# Nanobody replacements against a DUF4258 domain-containing protein

The target is a DUF4258 domain-containing protein from unclassified Euryarchaeota.

Target sequence: MIIYKDLKKLKEDVTKLIQDSQYIIQWHHIKPLHPEIEKIDVISTLLYGKYAVDKHVEWRYLSWSKLTLRKKLVRVVFEVRKNNGKKIIVVTAFEEE

Starting nanobody, numbered sequentially along the chain: EVQLVESGGGLVQPGGSLRLSCTASGMTSDSSRMGWYRQAPGNQRELAATIFNTGIPFYADSVKGRFTISRDKNTVYLQMNSLKPEDTAVYYCHLLEVIDEFSADQYWGQGTQVTVSS

Here is the predicted structure of the unmutated complex.
């Protein structure tokens, strides 16, 4: 697990990792509970969303935006793991009311 | 007063190629994505390809490897190779212009018919 002290640096790294296709979205968790979430929603939120650190898990991050065609708030929960290079692991994603 | 000017399209045989272009004028934000959604008769409009201002492309699985999207500032190009009858649709240029994390404006072109028929 990589811990970021600067969310601006985190967002820069996330952008590079997406560009290099270094990410995994855990669809087996997301789709049964949140079938409305599409890959483009996740990527758009990671690229343009607001970032925060999870309140309880210091190596877990939140990003959220309201940029879908449905105009719904999307929240993405993710980590950056180092295992033969850095990768984004999208733990879950969902729409909020 | 964003305006989208589309060009390209037409009739082609299976295995053929077409190139679409779309130019946006009047944009006010540096953060955006541009691309194409397509709609076949009786179907919902679906994303075919889009490209972010960062240069990061995104493709639907059904077109990956056959379509290539590229972008030069406010103009986007879609190179469509190895076309199949299932690619027959109206292709709509789409611009999503990001205002902030919680607000975006969306714009649609009038649509361009692509027909793949033997």
């Amino acid at each position: 697990m990589i811990i970021y002290k600067d969310l601006k640096k985190l967002k820069e790294d996330v952008t590079k990792l997406i560009q290099d296709s270094q990410y995994i979205i855990q669809w087996h968790h997301i789709k049964p509970l949140h079938p409305e979430i599409e890959k483009i929603d996740v990527i758009s939120t990671l690229l343009y969303g607001k970032y925060a650190v999870d309140k309880h898990v210091e190596w877990r991050y939140l990003s959220w935006s309201k940029l879908t065609l449905r105009k719904k708030l999307v929240r993405v929960v993710f980590e950056v793991r180092k295992n033969n290079g850095k990768k984004i692991i999208v733990v879950t994603a969902f729409e909020e009311e | 007063e964003v305006q989208l000017v589309e060009s390209g399209g037409g009739l082609v045989q299976p295995g053929g190629s077409l190139r679409l272009s779309c130019t946006a004028s009047g944009m006010t934000s540096d953060s955006s994505r541009m691309g194409w959604y397509r709609q076949a008769p009786g179907n919902q409009r679906e994303l075919a390809a889009t490209i972010f201002n960062t240069g990061i492309p995104f493709y639907a699985d059904s077109v990956k490897g056959r379509f290539t999207i590229s972008r030069d500032k406010n103009t986007v190009y879609l190179q469509m190779n190895s076309l199949k009858p299932e690619d027959t649709a109206v292709y709509y240029c789409h611009l999503l212009e990001v205002i902030d994390e919680f607000s975006a404006d969306q714009y649609w072109g009038q649509g361009t018919q692509v027909t793949v028929s033997s």

All structures and binding changes described here are computed predictions, not measurements.

## Trial 1: S32W and L96M

In the starting binder, S32 in CDR1 hydrogen-bonds through its backbone to target Y48, and L96 in CDR3 grazes target L67. The double variant is predicted to bind better and becomes the template. W32 keeps the backbone bond, while flexible M96 settles against L67. Binder R33 and Q106 also gain hydrogen bonds, to target S44 and the L69 backbone respectively. Closer packing may help, but neither replacement can be credited alone.

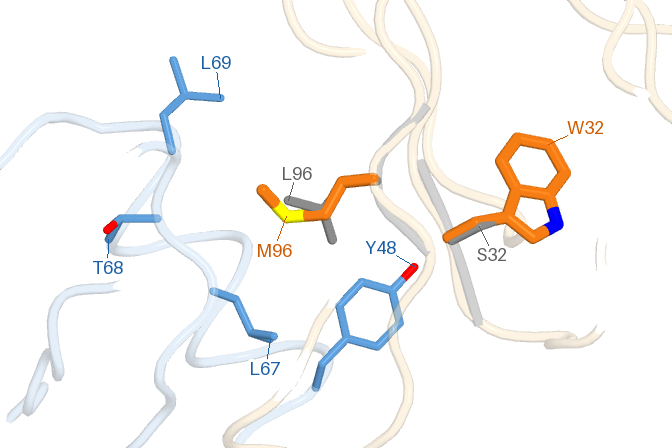
L96M and S32W near target Y48, L67, T68 and L69, with old side chains gray, new ones orange and target residues blue. These views use one predicted model apiece and draw its polar contacts as dashes; the text follows the consensus of the predictions, so the two can differ.

## Trial 2: R33H and F102Y

R33 in CDR1 touches target I40 and bonds to S44, while F102 in CDR3 lies against target K50, W64, S65, K66 and L73. The computed verdict is greatly reduced binding. H33 turns to target Y48, and Y102 bonds to W64 but keeps only it and L73 as partners. Histidine may lack the reach to do arginine's job.

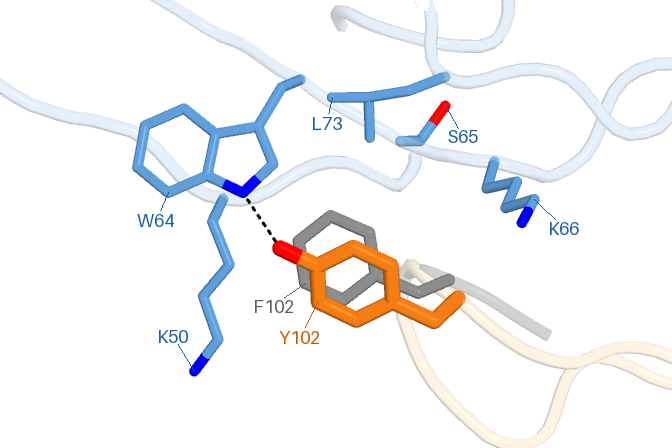
F102Y beside target K50, W64, S65, K66 and L73.

## Trial 3: F58Q

F58 in CDR2 rests on target K39 and I40. In the prediction, F58Q is a non-event for binding, so the template stands. Glutamine only brushes the target, while binder T50 gains contact with I40 and F52 loses it. The aromatic ring appears dispensable.

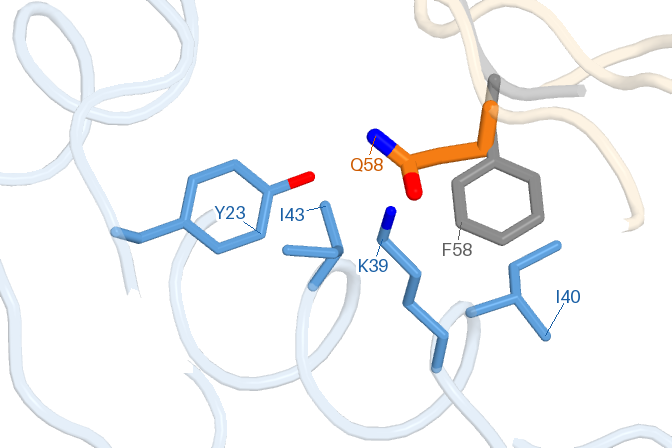
F58Q beside target Y23, K39, I40 and I43.

## Trial 4: T54V, I56V, I99L and E101P

In CDR2, T54 skims target Q19, and I56 contacts target I18, Q19 and L47. In CDR3, I99 has no steady partner, while E101 touches target G49 and K50 and shares a backbone hydrogen bond with K66. This variant is expected to bind better and becomes the template.

V54 forms a backbone bond to Q19 and covers target L47, which V56 releases. L99 still has no partner. P101 keeps the glutamate's contacts and adds target Y48. Nonpolar valine may suit L47 and proline may stiffen the loop, though their contributions are not separated.

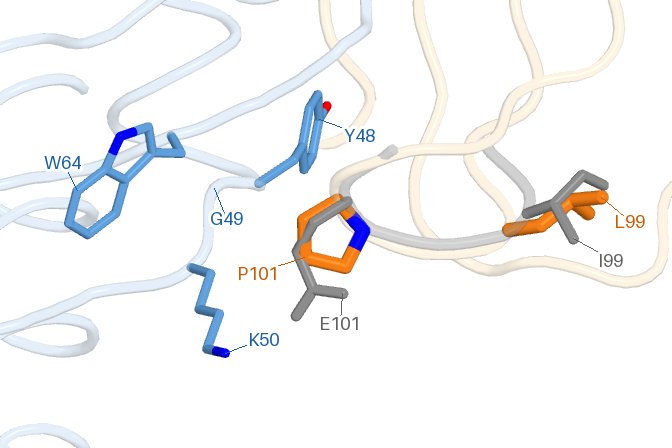
E101P and I99L near target Y48, G49, K50 and W64.

## Trial 5: V98L and S103D

In CDR3, V98 nestles against target Y48 and L67, and S103 lightly touches target K66 and L67. The predicted verdict is reduced binding. L98 keeps the same partners, and D103 has no steady contact. Leucine may fit less well, or aspartate may bring an unrewarded charge, but the contacts do not settle it.

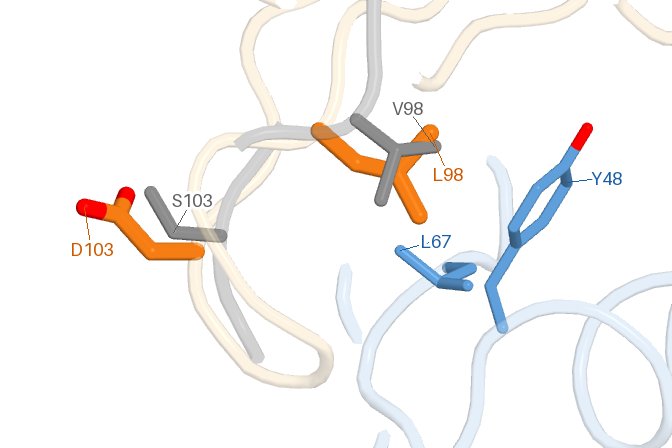
V98L and S103D near target Y48 and L67.

## Trial 6: W32F and R33L

W32 supplies the backbone bond to target Y48, and R33 engages target I40 and S44. As modelled, the pair is a large loss for binding. F32 only grazes Y48, L33 has no steady partner, and binder Q106 loses its bond to target L69. Leucine cannot supply arginine's side-chain hydrogen bonds, a plausible part of the cost.

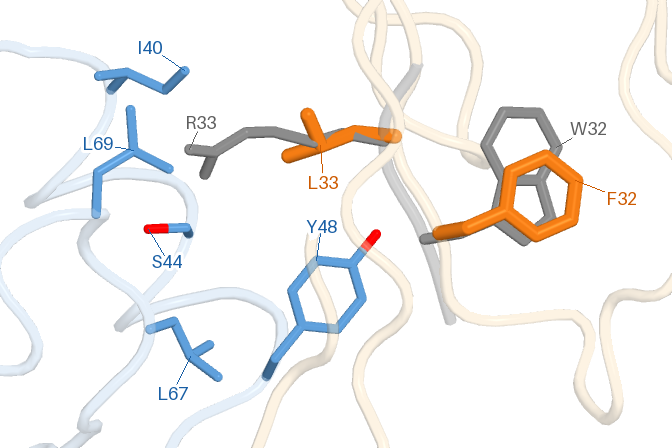
R33L and W32F near target I40, S44, Y48, L67 and L69.

## Trial 7: S31R

S31 in CDR1 leans on target Y48. The S31R variant is predicted to bind about equally and is not kept. Arginine retains that contact and finds no new partner for its charge.

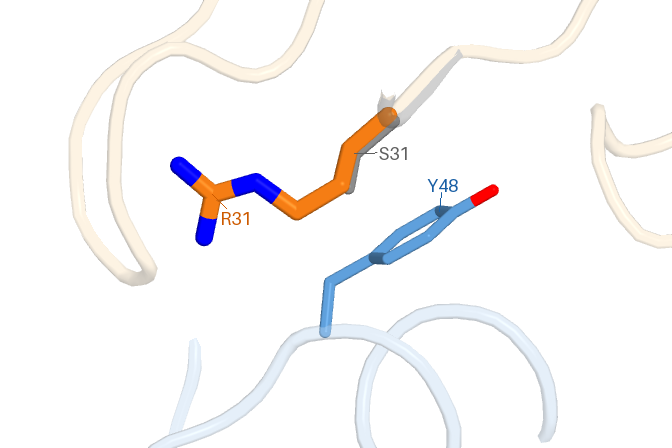
S31R beside target Y48.

## Trial 8: S31A

This replacement removes the hydroxyl from the same serine beside target Y48. The computed verdict is essentially unchanged binding, and S31 stays. Alanine also touches Y48, suggesting that the hydroxyl contributes little.

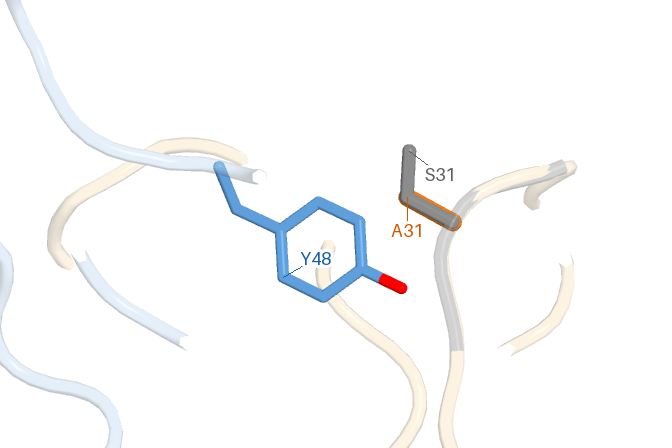
S31A beside target Y48.

## Trial 9: R33V and V98L

R33 meets target I40 and S44, and V98 meets target Y48 and L67. The prediction is a large loss for binding. L98 keeps its partners, but short V33 has none, and the bonds from binder W32 and Q106 disappear. The drop exceeds that of trial 5, which also contains V98L, casting suspicion on the removal of arginine.

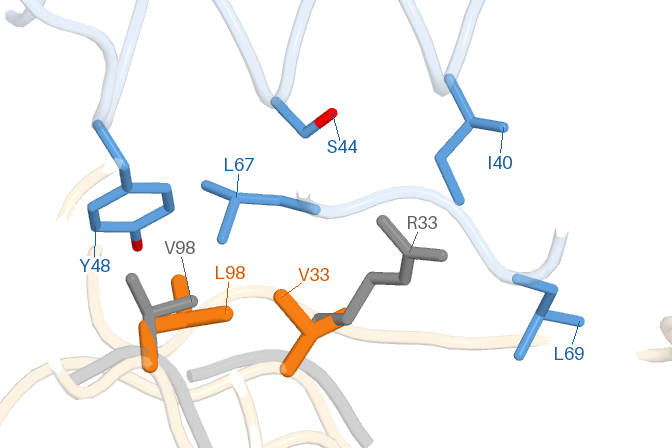
V98L and R33V near target I40, S44, Y48, L67 and L69.

## Trial 10: F52Y

F52 in CDR2 lies along a target helix, against I43, S44, L47 and Y48. The F52Y variant is expected to bind worse. Tyrosine keeps these contacts and adds hydrogen bonds to target I40 and S44, yet binder P101 loses target Y48 and Q106 loses its bond to L69. Accommodating the hydroxyl may cost more than its bonds repay.

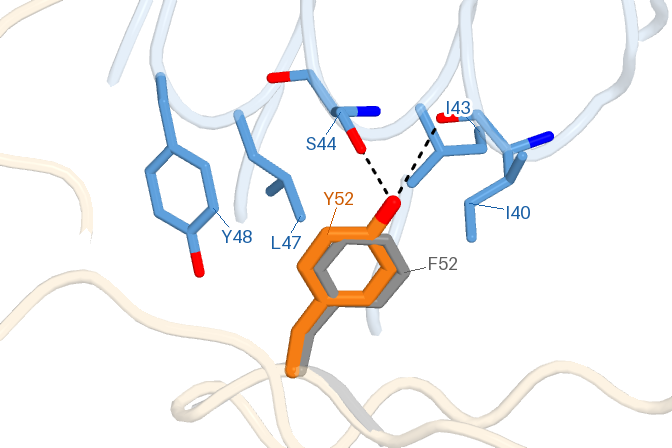
F52Y beside target I40, I43, S44, L47 and Y48.

## Trial 11: S31T, D100R, P101L and A104E

S31 touches target Y48, while D100 and A104 in CDR3 skim target L67. P101 contacts target Y48, G49 and K50 and bonds to the K66 backbone. The modelled verdict is greatly reduced binding.

T31 keeps Y48, R100 has no steady partner, and E104 reaches K66 and L67. L101 retains only K50, and binder R33 loses its bond to target S44. A disturbed CDR3 backbone could explain the drop, but no single replacement is isolated.

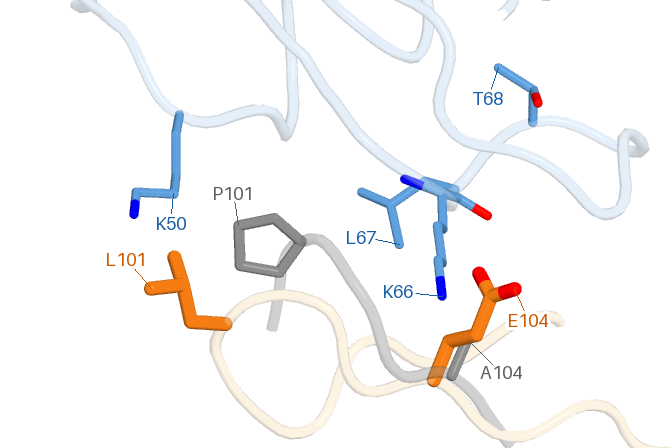
P101L and A104E near target K50, K66, L67 and T68, with the old binder laid onto the new pose.

## Trial 12: F58I

The template still has F58 against target K39 and I40. F58I is a predicted gain for binding and is carried into the template. Isoleucine keeps both partners and adds target I43, while binder R33 gains a bond to the backbone of target L67. A branched aliphatic side chain seems to fit this helical surface better than a flat ring or polar glutamine.

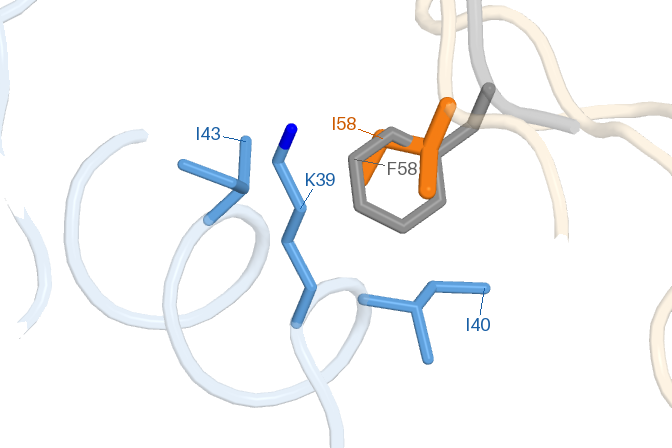
F58I beside target K39, I40 and I43.

## Trial 13: N53S

N53 in CDR2 hydrogen-bonds to target Y48. The N53S variant is computed to bind about equally and is not adopted. Serine preserves the bond, so a smaller polar residue appears sufficient.

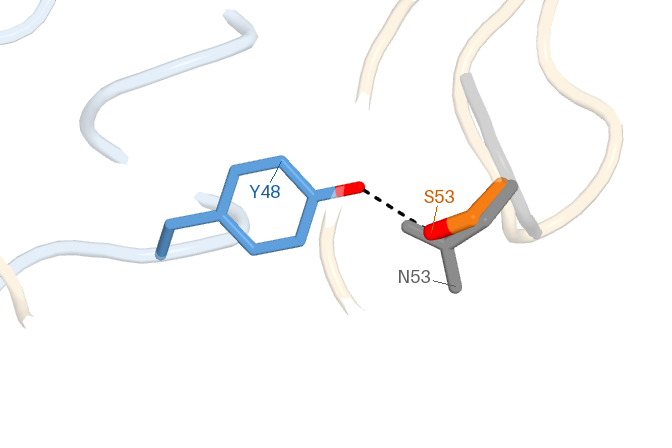
N53S beside target Y48.

## Trial 14: S31L, W32Y, F52I and H94L

S31 and W32 engage target Y48, F52 covers target I43, S44, L47 and Y48, and H94 in CDR3 touches target L69. The predicted verdict is greatly reduced binding.

L94 keeps L69, but L31 only brushes Y48 and Y32 loses steady contact. I52 exchanges I43 and S44 for I40, and binder R33 loses its hydrogen bonds to the target. CDR1 appears to loosen, though the responsible replacement is uncertain.

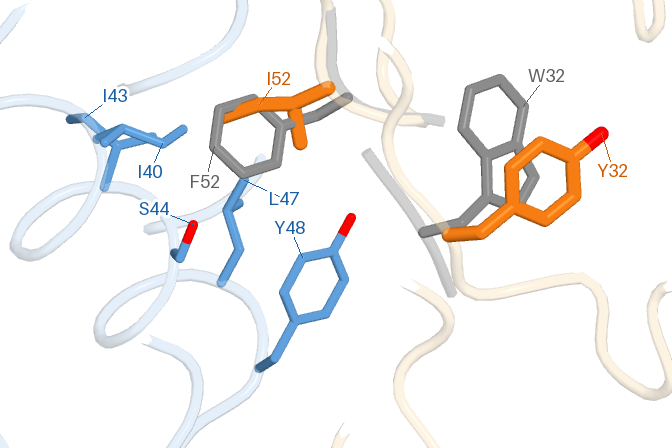
F52I and W32Y near target I40, I43, S44, L47 and Y48.

## Trial 15: F102L

F102 spreads across target K50, W64, S65, K66 and L73. As computed, F102L makes little difference to binding, and the template stands. Leucine keeps only S65 and K66, so the ring's broad contact seems to matter less than its extent suggests.

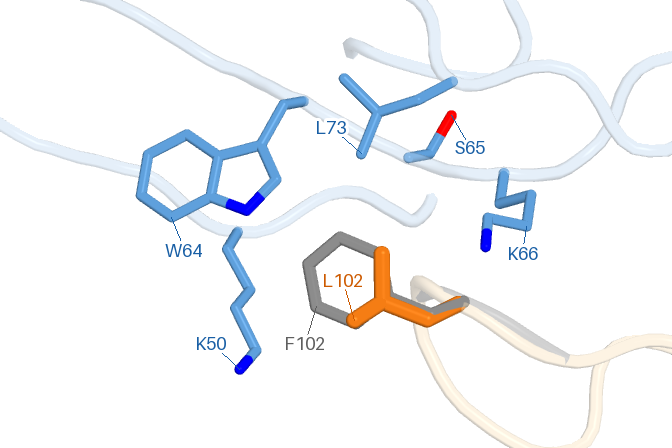
F102L beside target K50, W64, S65, K66 and L73.

## Trial 16: S31T

S31, next to target Y48, now receives threonine alone. The variant is predicted to bind about equally and is not kept. T31 maintains the contact, making it an unlikely cause of the loss in trial 11.

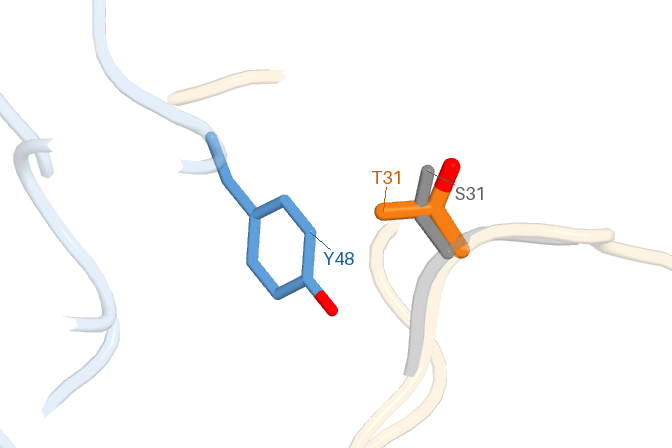
S31T beside target Y48.

## Trial 17: R33F, I58Y, F102N and S103L

R33 touches target I40 and bonds to S44 and L67, and I58 covers target K39, I40 and I43. F102 occupies the patch around target W64, while S103 skims target K66 and L67. The computed verdict is greatly reduced binding.

F33 touches I40, S44 and Y48 without hydrogen bonding, and Y58 gives up I43. N102 only grazes its patch, and L103 has no steady partner. Both the lost bonds and the thinner packing may contribute.

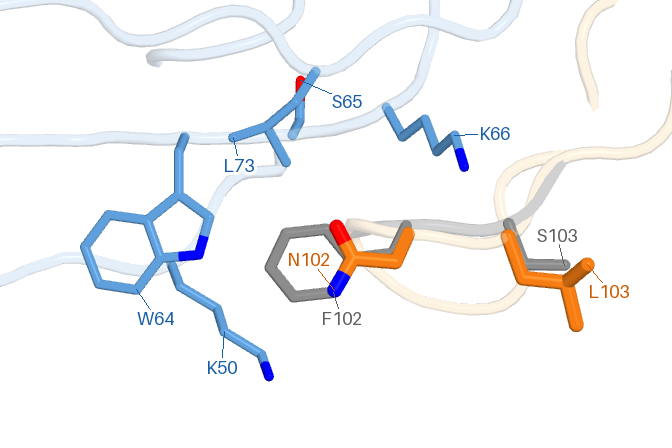
F102N and S103L near target K50, W64, S65, K66 and L73.

## Trial 18: F102Y

F102, on the patch around target W64, now becomes tyrosine with no accompanying replacement. This is a predicted non-event for binding, and F102 stays. Y102 keeps every partner except target S65. Although the template has changed since trial 2, this tolerance points to R33H as the likelier cause of that loss.

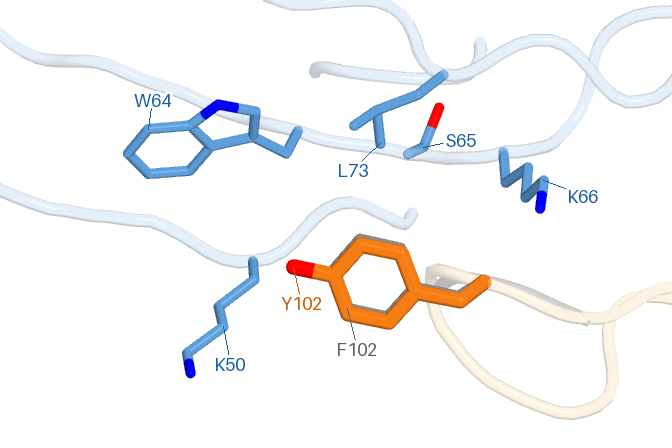
F102Y beside target K50, W64, S65, K66 and L73.

## Trial 19: V54A and P101L

V54 contacts target Q19 and L47, and P101 lies against target Y48, G49 and K50 while bonding to the K66 backbone. The variant is expected to bind worse and is not kept. A54 retains its backbone bond to Q19 but no longer reaches L47. As in trial 11, L101 keeps only K50, suggesting that leucine disfavors the backbone pairing. Either replacement could contribute.

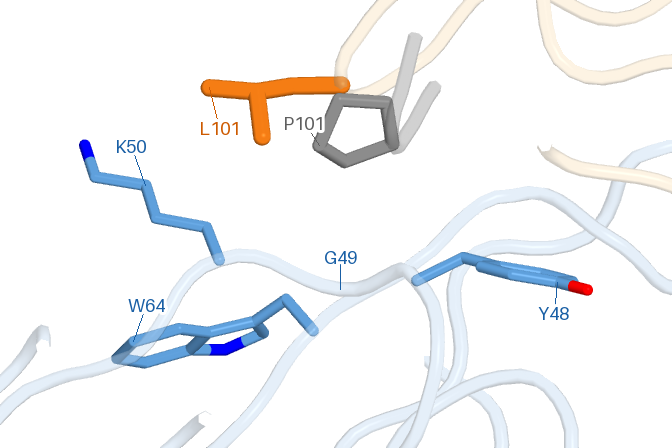
P101L beside target Y48, G49, K50 and W64.

## The final design

The best design is the template from trial 12, carrying S32W, T54V, I56V, F58I, L96M, I99L and E101P. It is predicted to bind far better than the starting nanobody, and its interface is modelled with confidence.

Final sequence: EVQLVESGGGLVQPGGSLRLSCTASGMTSDSWRMGWYRQAPGNQRELAATIFNVGVPIYADSVKGRFTISRDKNTVYLQMNSLKPEDTAVYYCHLMEVLDPFSADQYWGQGTQVTVSS

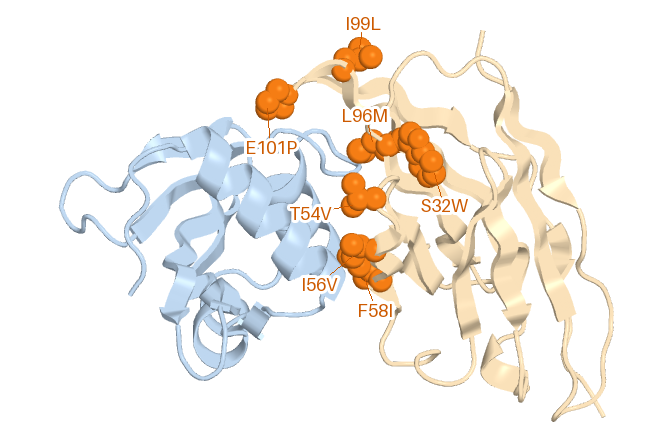
The whole final complex, with the target pale blue, the binder pale orange and side chains that differ from the start as orange spheres.

## What this target wants from a binder

The predictions favor nonpolar coverage of the target helix from K39 to Y48, with phenylalanine at binder position 52, isoleucine at 58 and valine at 54. Target Y48 is a hub for both packing and hydrogen bonds. Arginine is favored at binder position 33, where its long side chain bridges target S44 and the L67 backbone. Every variant lacking it is predicted to bind far worse, although each carries other replacements too.

The target's L67 and L69 loop is served by binder M96 and V98, which cover L67, and by Q106, which bonds to the L69 backbone. Binder position 101 should preserve the backbone pairing with target K66, as proline and glutamate do.

There is more freedom elsewhere in the binder: position 31 tolerates alanine, threonine or arginine, 53 tolerates serine, and 102 tolerates leucine or tyrosine. The predictions argue against replacing R33 or adding a hydroxyl to F52 and, less conclusively, against leucine at 98 or 101.